Fitting a minibinder to an acyl dehydratase

A protein surface made of helices, loops and a strand edge poses several chemical problems at once. Backbone groups need hydrogen-bond partners, hydrophobic side chains need shelter from water, and charges need either solvent or a counterpart. A 90-residue minibinder faced such a site on an acyl dehydratase from Actinomycetes. All structures and outcomes here were predicted by a model, and none was tested experimentally.

Target sequence: MTRYVDTPCTTPPEASELTVGDQVLERAIRLTRADLIAYAGASGDHNPIHWSDRIASEVGLPGVLAHGMLTMGQVASCIASWAGDPARVTSISTRFSAPVVVPDPGEAVLTLVATVQAVEDQTVTLKLAVTAEGASKPVLGRATAVVDLSGDRA

Starting binder sequence: GINLFKDPTISDEEITLDFDKLDSPEQLGYFIQFLVGWGLKDNTKEYLDKYEKKFYKNLEEFKDELTEEEIKELKEAFEKGMEFLRSRLQ

Predicted structure:
């Protein structure tokens, strides 16, 4: 059974083919300490909770954490890939409900599941469920993305 | 570098990015952080070109909501992020 999960999209989805409740995407997102270092350098967010085990421990965190906006960006990348054009993703909304602990050695693994919440003409609202392996609550709370499937939005 | 942004790594605060209405320094700053996060592992020249176009379109459209210094700082931060992302293209 194929539901767009881990399958490259060669043809963008059509809004008329979507029904509320459809799961349209399931994707693993993997983050390493090297990813966090690269992101810190590129984004300018050098807060040591994202690279120092000592500082993370001192402030009471369960470990070194991924940046929230890094997580949001990686989720959006998956949605943009499904949509076939990043310009089609017109908005993203979320709370940052639980930390993403990135181990050393190894990686954090997040599972994204996107489900159709609404279809209005060519506009699709996706409910986004993002969970970390071994965690009891979602990483992102009330997460949604709005996708316009009407064509290129340059 | 410019630390334009408070990253909400854990927060009850809801963040909404409306990519057609990035009308404040904060929203444009979040967009830059979002783009770096989006393009960190998988990106293409085509996608980066489209986001670059969107950034400058929003900056031009909403420039009256920004000071000259904010415009300069946002451009510098954006160009730094884009330089990084383009250096990682496959």
């Amino acid at each position: 059974m194929t539901r767009y999960v881990d399958t490259p999209c060669t043809t963008p989805p059509e809004a008329s083919e979507l029904t509320v409740g459809d799961q349209v995407l399931e994707r693993a997102i993997r983050l390493t300490r090297a990813d966090l270092i690269a992101y810190a350098g590129a984004s300018g967010d050098h807060n040591p909770i994202h690279w120092s085990d000592r500082i993370a421990s001192e402030v009471g965190l369960p470990g070194v954490l991924a940046h929230g906006m890094l997580t949001m960006g990686q989720v959006a990348s998956c949605i943009a890939s499904w949509a076939g054009d990043p310009a089609r993703v017109t908005s993203i909304s979320t709370r940052f409900s639980a930390p993403v602990v990135v181990p050393d050695p190894g990686e954090a693994v997040l599972t994204l599941v996107a489900t159709v919440q609404a279809v209005e003409d060519q506009t699709v609202t996706l409910k986004l469920a993002v969970t970390a392996e071994g965690a009891s609550k979602p990483v992102l709370g009330r997460a949604t993305a709005v996708v316009d499937l009407s064509g290129d939005r340059a | 570098g410019i630390n334009l942004f408070k990253d909400p790594t854990i927060s009850d605060e809801e963040i909404t990015l409306d990519f057609d209405k990035l009308d404040s320094p904060e929203q444009l700053g979040y967009f830059i952080q979002f783009l770096v996060g989006w393009g960190l592992k998988d990106n293409t020249k085509e996608y980066l070109d489209k986001y670059e176009k969107k950034f400058y379109k929003n900056l031009e459209e909403f420039k009256d909501e920004l000071t000259e210094e904010e415009i300069k700082e946002l451009k510098e931060a954006f160009e730094k992020g884009m330089e990084f992302l383009r250096s990682r293209l496959q």

Each mutant was made from the best design so far, and its substitutions, always in the binder, were kept only if predicted binding improved.

The first substitution, Y47W, replaced a tyrosine in the binder's second helix that rested on target Pro86. The mutant was predicted to bind more avidly than the starting design, and Trp47 was carried forward. It touched the same proline, perhaps covering it better with its larger ring. Elsewhere, binder Asp7 switched its hydrogen bonds to target Asn47 and His50, so the benefit may not have been purely local.

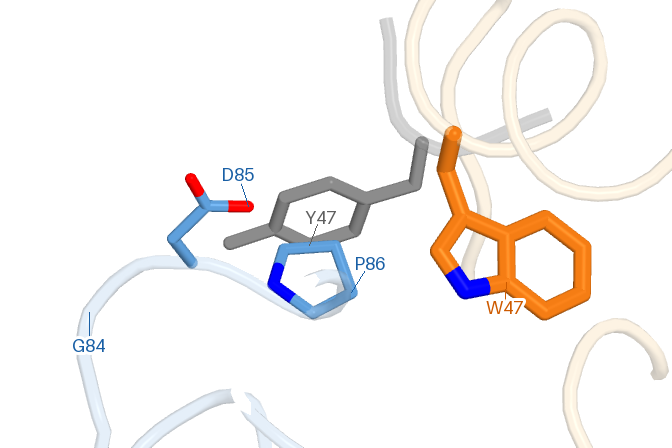
Y47W near target Gly84, Asp85 and Pro86, with the old side chain in gray, the new one in orange and target residues in blue. Here and below, any dashes link polar atoms that lie close in one sampled model; the description keeps to bonds found in a majority of the models.

I15F/Y30E changed the binder's strand, where Ile15 paired with the backbone of target Thr94, and its first helix, where Tyr30 lay against target Met69. Against the best design so far, it lost on predicted affinity. Phe15 kept the pairing and reached target Met69, Met72 and Phe96, while Glu30 stayed on Met69. Either a crowded ring or a charge beside methionine could have been responsible.

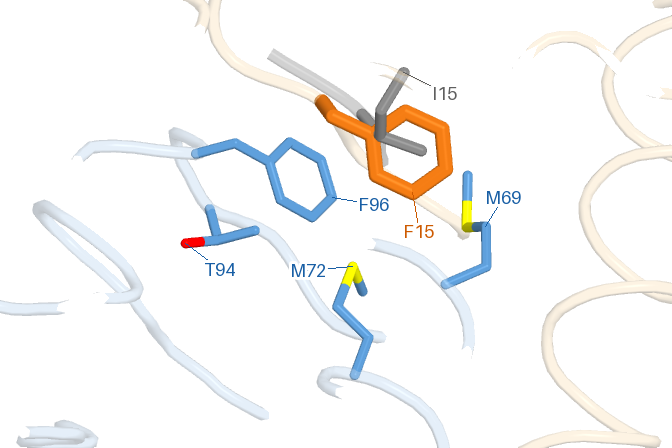
I15F with target Met69, Met72, Thr94 and Phe96.

L17M altered a strand leucine that touched target Met72 and paired with the backbone of target Ile92. By the model's reckoning, this was a weaker binder than the best design so far. Methionine kept both interactions, so the contacts did not explain the loss, though a more flexible side chain may cost more to hold still.

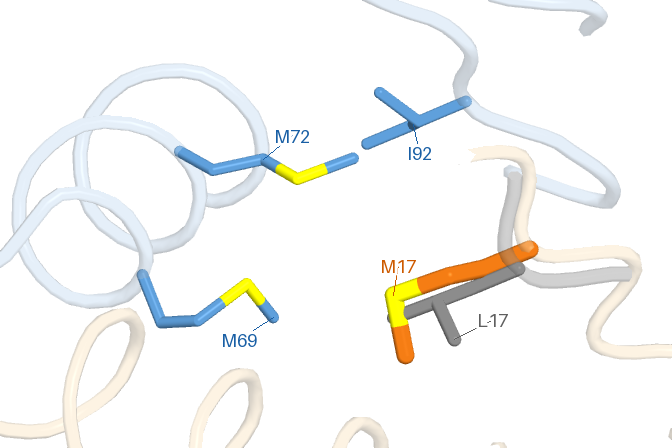
L17M with target Met69, Met72 and Ile92.

F5Y/W38F changed a loop phenylalanine with no lasting target contact and a first-helix tryptophan spanning target Gly73, Ala76, Ser77, Ala80, Pro86 and Val89. Introducing the pair left predicted binding steady, and it was not kept. Tyr5 reached target Ser43 and Gly44, while Phe38 let go of Pro86 and Val89. Gains and losses may have cancelled.

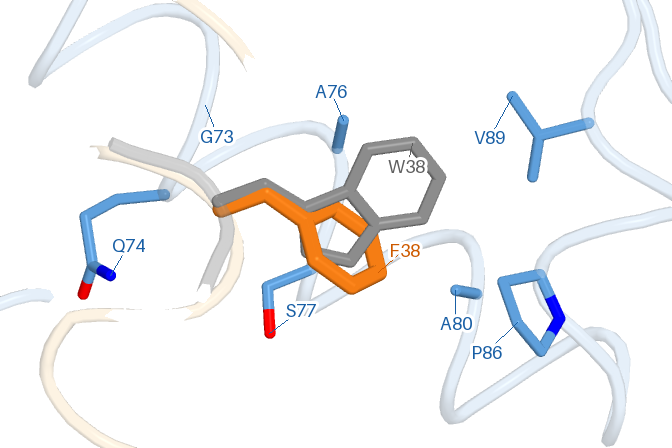
W38F with target Gly73, Ala76, Ser77, Ala80, Pro86 and Val89.

G37K added a side chain to a first-helix glycine whose backbone hydrogen-bonded to target Gln74. Next to the best design so far, the mutant bound far worse in the model. Lys37 pressed against target Leu70, Gly73 and Gln74, and the hydrogen bond disappeared. The helices probably approached too closely here to accommodate a long, charged residue.

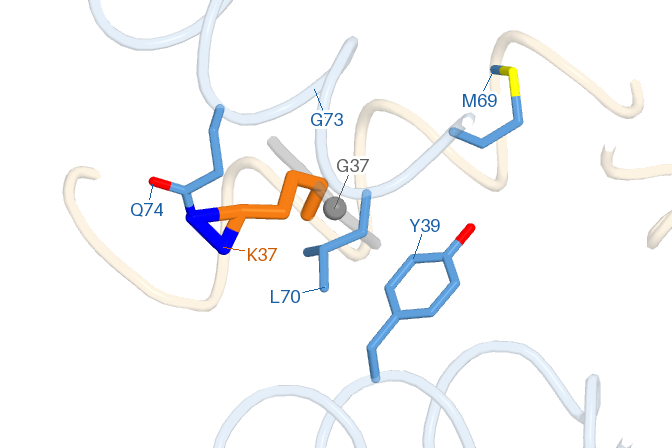
G37K with target Tyr39, Met69, Leu70, Gly73 and Gln74.

P8G removed a loop proline that sat on target Met69 and Phe96. According to the prediction, it bound worse than the best design so far. Gly8 only grazed target Gly68 and Phe96. Losing the ring likely sacrificed both hydrophobic contact and loop stiffness, despite new contacts elsewhere.

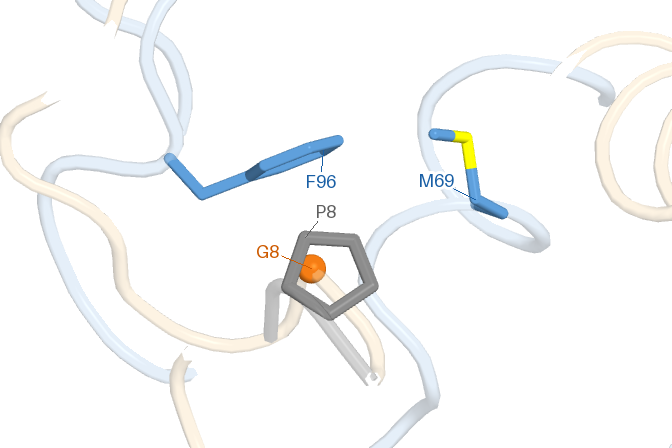
P8G with target Met69 and Phe96.

F34W/K41E changed a first-helix phenylalanine nestled among target Met72, Gly73, Ala76 and Ile92, along with a loop lysine that formed a salt bridge with target Asp35, hydrogen-bonded to the Arg30 backbone and touched Gln74. The mutant was expected to bind far less avidly than the best design so far. Trp34 lost Ile92, and Glu41 retained only a faint touch on Gln74. An oversized ring and repulsion from Asp35 were both plausible causes, but neither was tested alone.

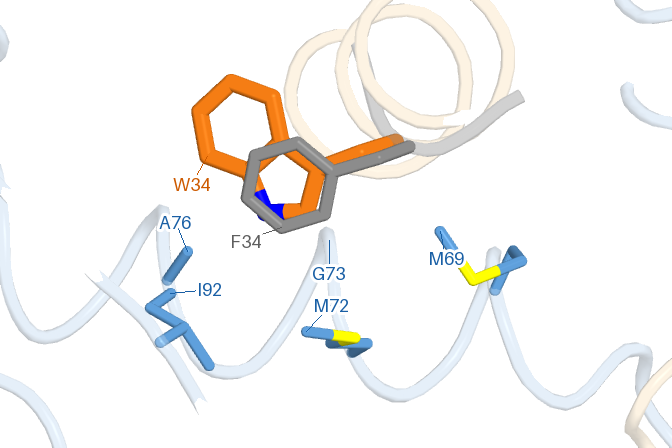
F34W with target Met69, Met72, Gly73, Ala76 and Ile92.

L40A shortened a first-helix leucine lying across target Asp35, Ala38 and Tyr39. Against the best design so far, it lost heavily on computed affinity. Ala40 reached none of those residues and merely brushed target Leu70, suggesting that a methyl group left important space unfilled.

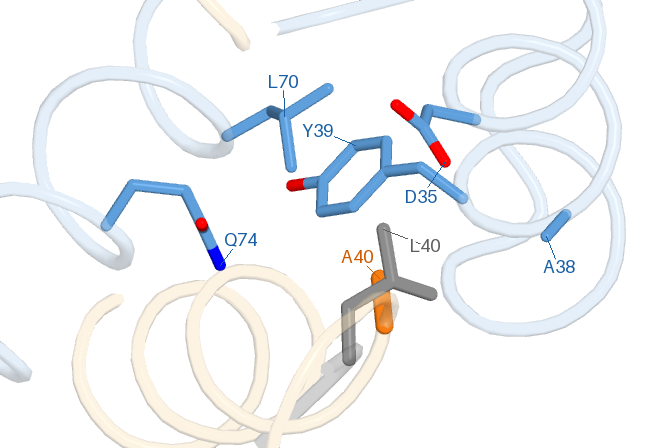
L40A with target Asp35, Ala38, Tyr39, Leu70 and Gln74.

D42Y/D49E replaced aspartates in a binder loop and the second helix, neither in regular contact with the target. The model judged it a stronger binder than the best design so far, and both substitutions joined Y47W. Neither new residue settled against the target, so direct contacts offered no explanation. An effect on the binder's own shape or charge was possible.

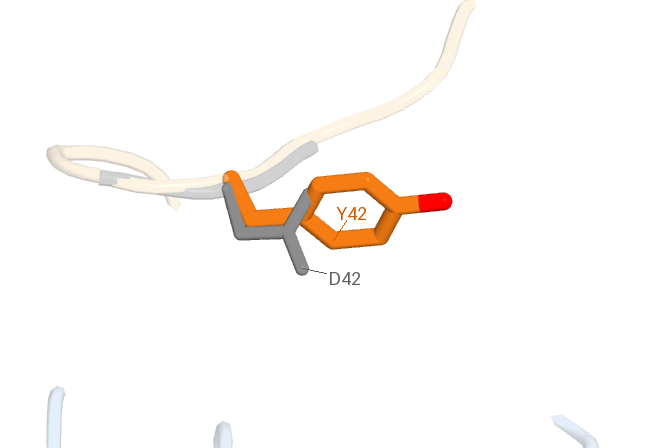
D42Y, with no target residue near enough to draw.

L17F/Y30H changed the strand leucine on target Met72 and the helix tyrosine on target Met69. Introducing them gave looser predicted binding. Phe17 touched both methionines, but His30 hardly reached Met69, and binder Asp7 lost its hydrogen bonds to target Asn47 and His50. Added bulk on the strand may have shifted the binder's loop.

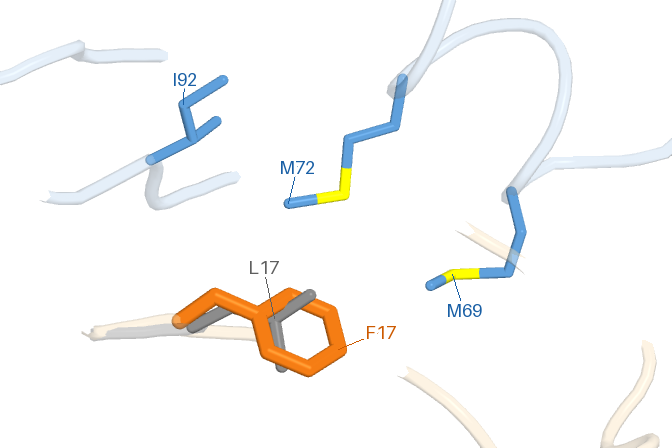
L17F with target Met69, Met72 and Ile92.

F19Q replaced a loop phenylalanine that covered target Val89 through Ile92 and paired with the Thr90 backbone. Compared with the best design so far, it was predicted to bind worse. Gln19 kept that pairing and added a hydrogen bond to the Val89 backbone, which apparently did not repay the lost aromatic packing.

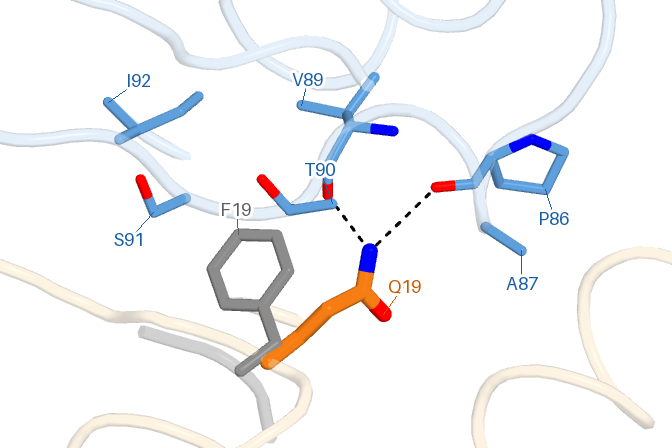
F19Q with target Pro86, Ala87 and Val89 through Ile92.

F34L trimmed the helix residue seated among target Met72, Gly73, Ala76 and Ile92. In the prediction, it bound much like the best design so far, and Phe34 stayed. Leu34 traded Ala76 and Ile92 for target Met69, suggesting that a smaller hydrophobic residue could find comparable packing here.

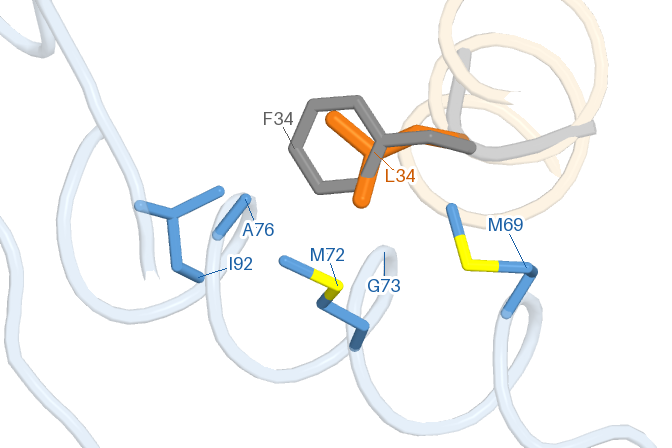
F34L with target Met69, Met72, Gly73, Ala76 and Ile92.

I15L reshaped the strand isoleucine, which by now touched target Met69 as well as pairing with Thr94. The model expected it to bind less avidly than the best design so far. Leu15 kept both contacts and added target Phe96, but binder Glu14 lost its salt bridge to target Arg142. Isoleucine branches next to the backbone, a shape that suits strands and may have held this one better.

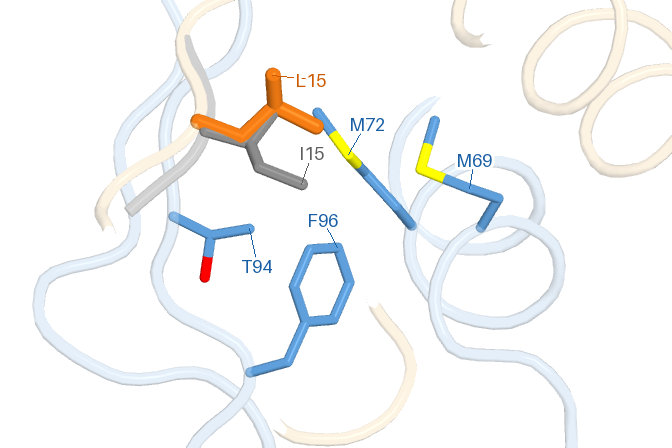
I15L with target Met69, Met72, Thr94 and Phe96.

L17F, this time alone, replaced the leucine beside target Met72 and Ile92. It fell far behind the best design so far on predicted affinity. Phe17 added target Met69 and Phe96, while binder Asp7 again lost its hydrogen bonds to target Asn47 and His50. The ring probably gained its contacts at the expense of the surrounding fit. The earlier loss with Y30H included was smaller, for no obvious reason.

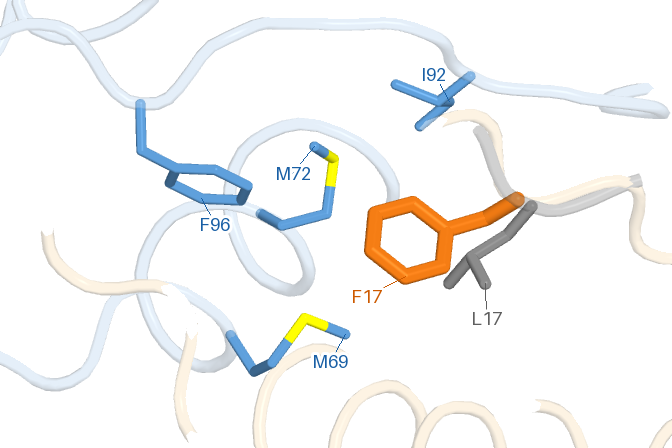
L17F with target Met69, Met72, Ile92 and Phe96.

T9V/G81V changed a loop threonine that touched target His50, Leu65 and Gly68 and hydrogen-bonded to the Gly68 backbone, plus a third-helix glycine that skimmed target Ala42. By the model's estimate, it was a weaker binder than the best design so far. Both valines made only glancing contacts, and the hydrogen bonds from binder Asp7 to target Asn47 and His50 vanished. Threonine's hydroxyl may have anchored the loop, although Val81 could also have contributed to the loss.

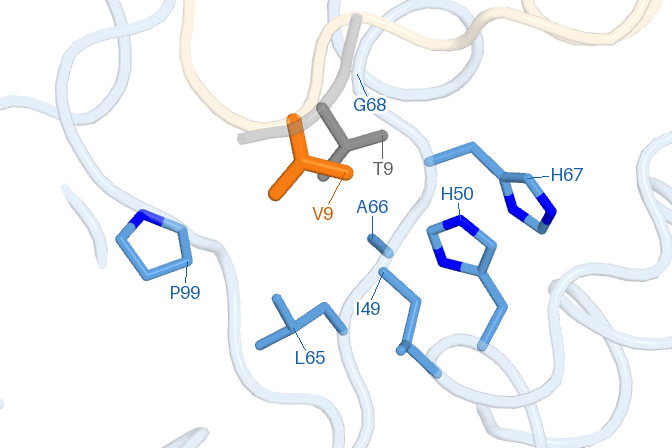
T9V with target Ile49, His50, Leu65 through Gly68, and Pro99.

L40M/E61N replaced the leucine on target Asp35, Ala38 and Tyr39 and a second-helix glutamate with no persistent target contact. With both introduced, computed binding held steady, and neither was kept. Met40 still reached Asp35 and Tyr39, presumably filling space that alanine could not. Binder Lys41 lost its bonds to target Arg30 and Asp35, so these may not have been essential.

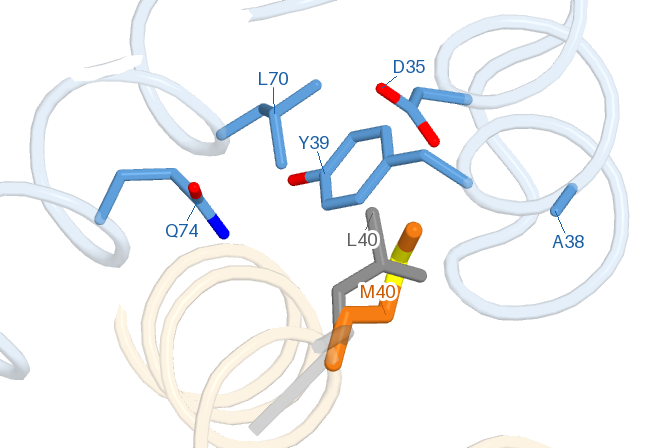
L40M with target Asp35, Ala38, Tyr39, Leu70 and Gln74.

I15V/Y51R changed the strand isoleucine on target Met69 and a second-helix tyrosine that leaned on target Pro86 and hydrogen-bonded to the Pro86 and Val89 backbones. Beside the best design so far, it was predicted to bind far worse. Val15 shifted toward target Met72 and Phe96, while Arg51 scarcely met target Pro86 and Ala87. Losing the tyrosine's ring and hydrogen bonds may have compounded a poorer strand fit.

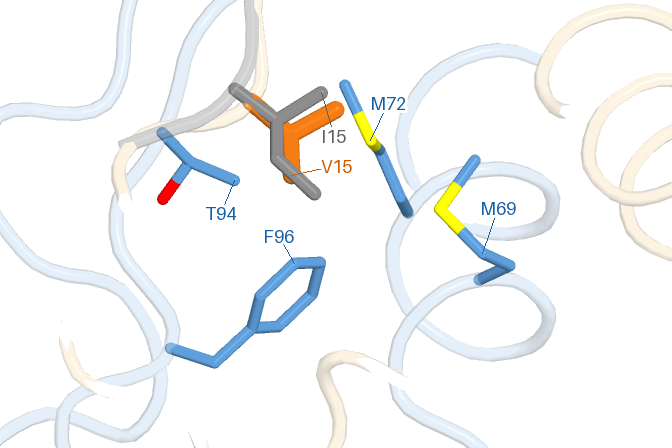
I15V with target Met69, Met72, Thr94 and Phe96.

I15V/A77R combined the same change beside target Met69 with one at a third-helix alanine that had no stable target contact. According to the model, it bound worse than the best design so far. Val15 shifted as before, and Arg77 hydrogen-bonded to the backbone of target Ser43 and touched Gly44. The two losses cast suspicion on valine, while their different sizes suggested that Y51R was less favorable than A77R.

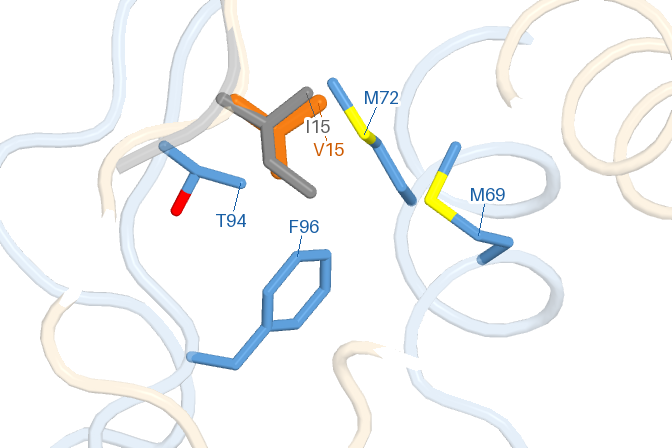
I15V, from the I15V/A77R mutant, with target Met69, Met72, Thr94 and Phe96.

The best design overall was D42Y/Y47W/D49E. It was predicted to bind far better than the start, and its interface was modelled with confidence.

Final binder sequence: GINLFKDPTISDEEITLDFDKLDSPEQLGYFIQFLVGWGLKYNTKEWLEKYEKKFYKNLEEFKDELTEEEIKELKEAFEKGMEFLRSRLQ

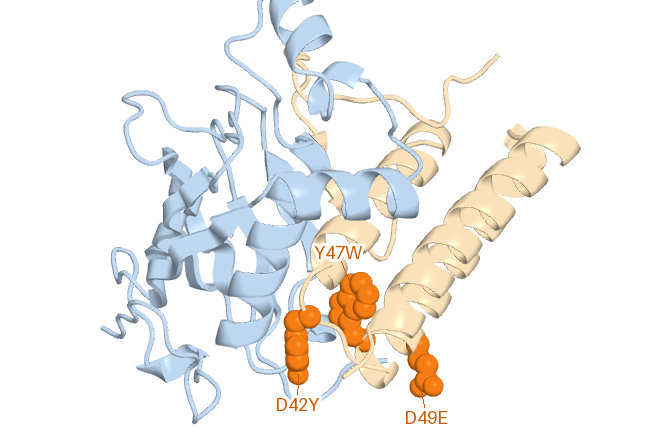
The final complex, with the target in pale blue, the binder in pale orange and the side chains that differ from the start as orange spheres.

The predictions favored a binder that paired its backbone with target Thr90, Ile92 and Thr94 and supported that pairing with closely fitting hydrophobic residues: isoleucine at binder position 15, leucine at 17 and phenylalanine at 19. In the preceding loop, they favored keeping rigid Pro8 on target Met69 and Phe96, probably helped by hydrogen bonds from binder Asp7 and Thr9.

On the binder's first helix, the model preferred glycine at 37 and a long hydrophobic residue at 40, and accepted phenylalanine or leucine at 34. Around target Pro86, the best design used the aromatic binder residues Trp38, Trp47 and Tyr51, though only position 47 was tested alone. Binder Tyr42 and Glu49 were favored as a pair, for reasons that remained unclear.

The predictions argued most strongly against lysine at 37, alanine at 40 and phenylalanine at 17, and against the pairs F34W/K41E and I15V/Y51R. Extra contacts often accompanied weaker predicted binding, so this site appeared to reward side chains that filled the available space without displacing their neighbors.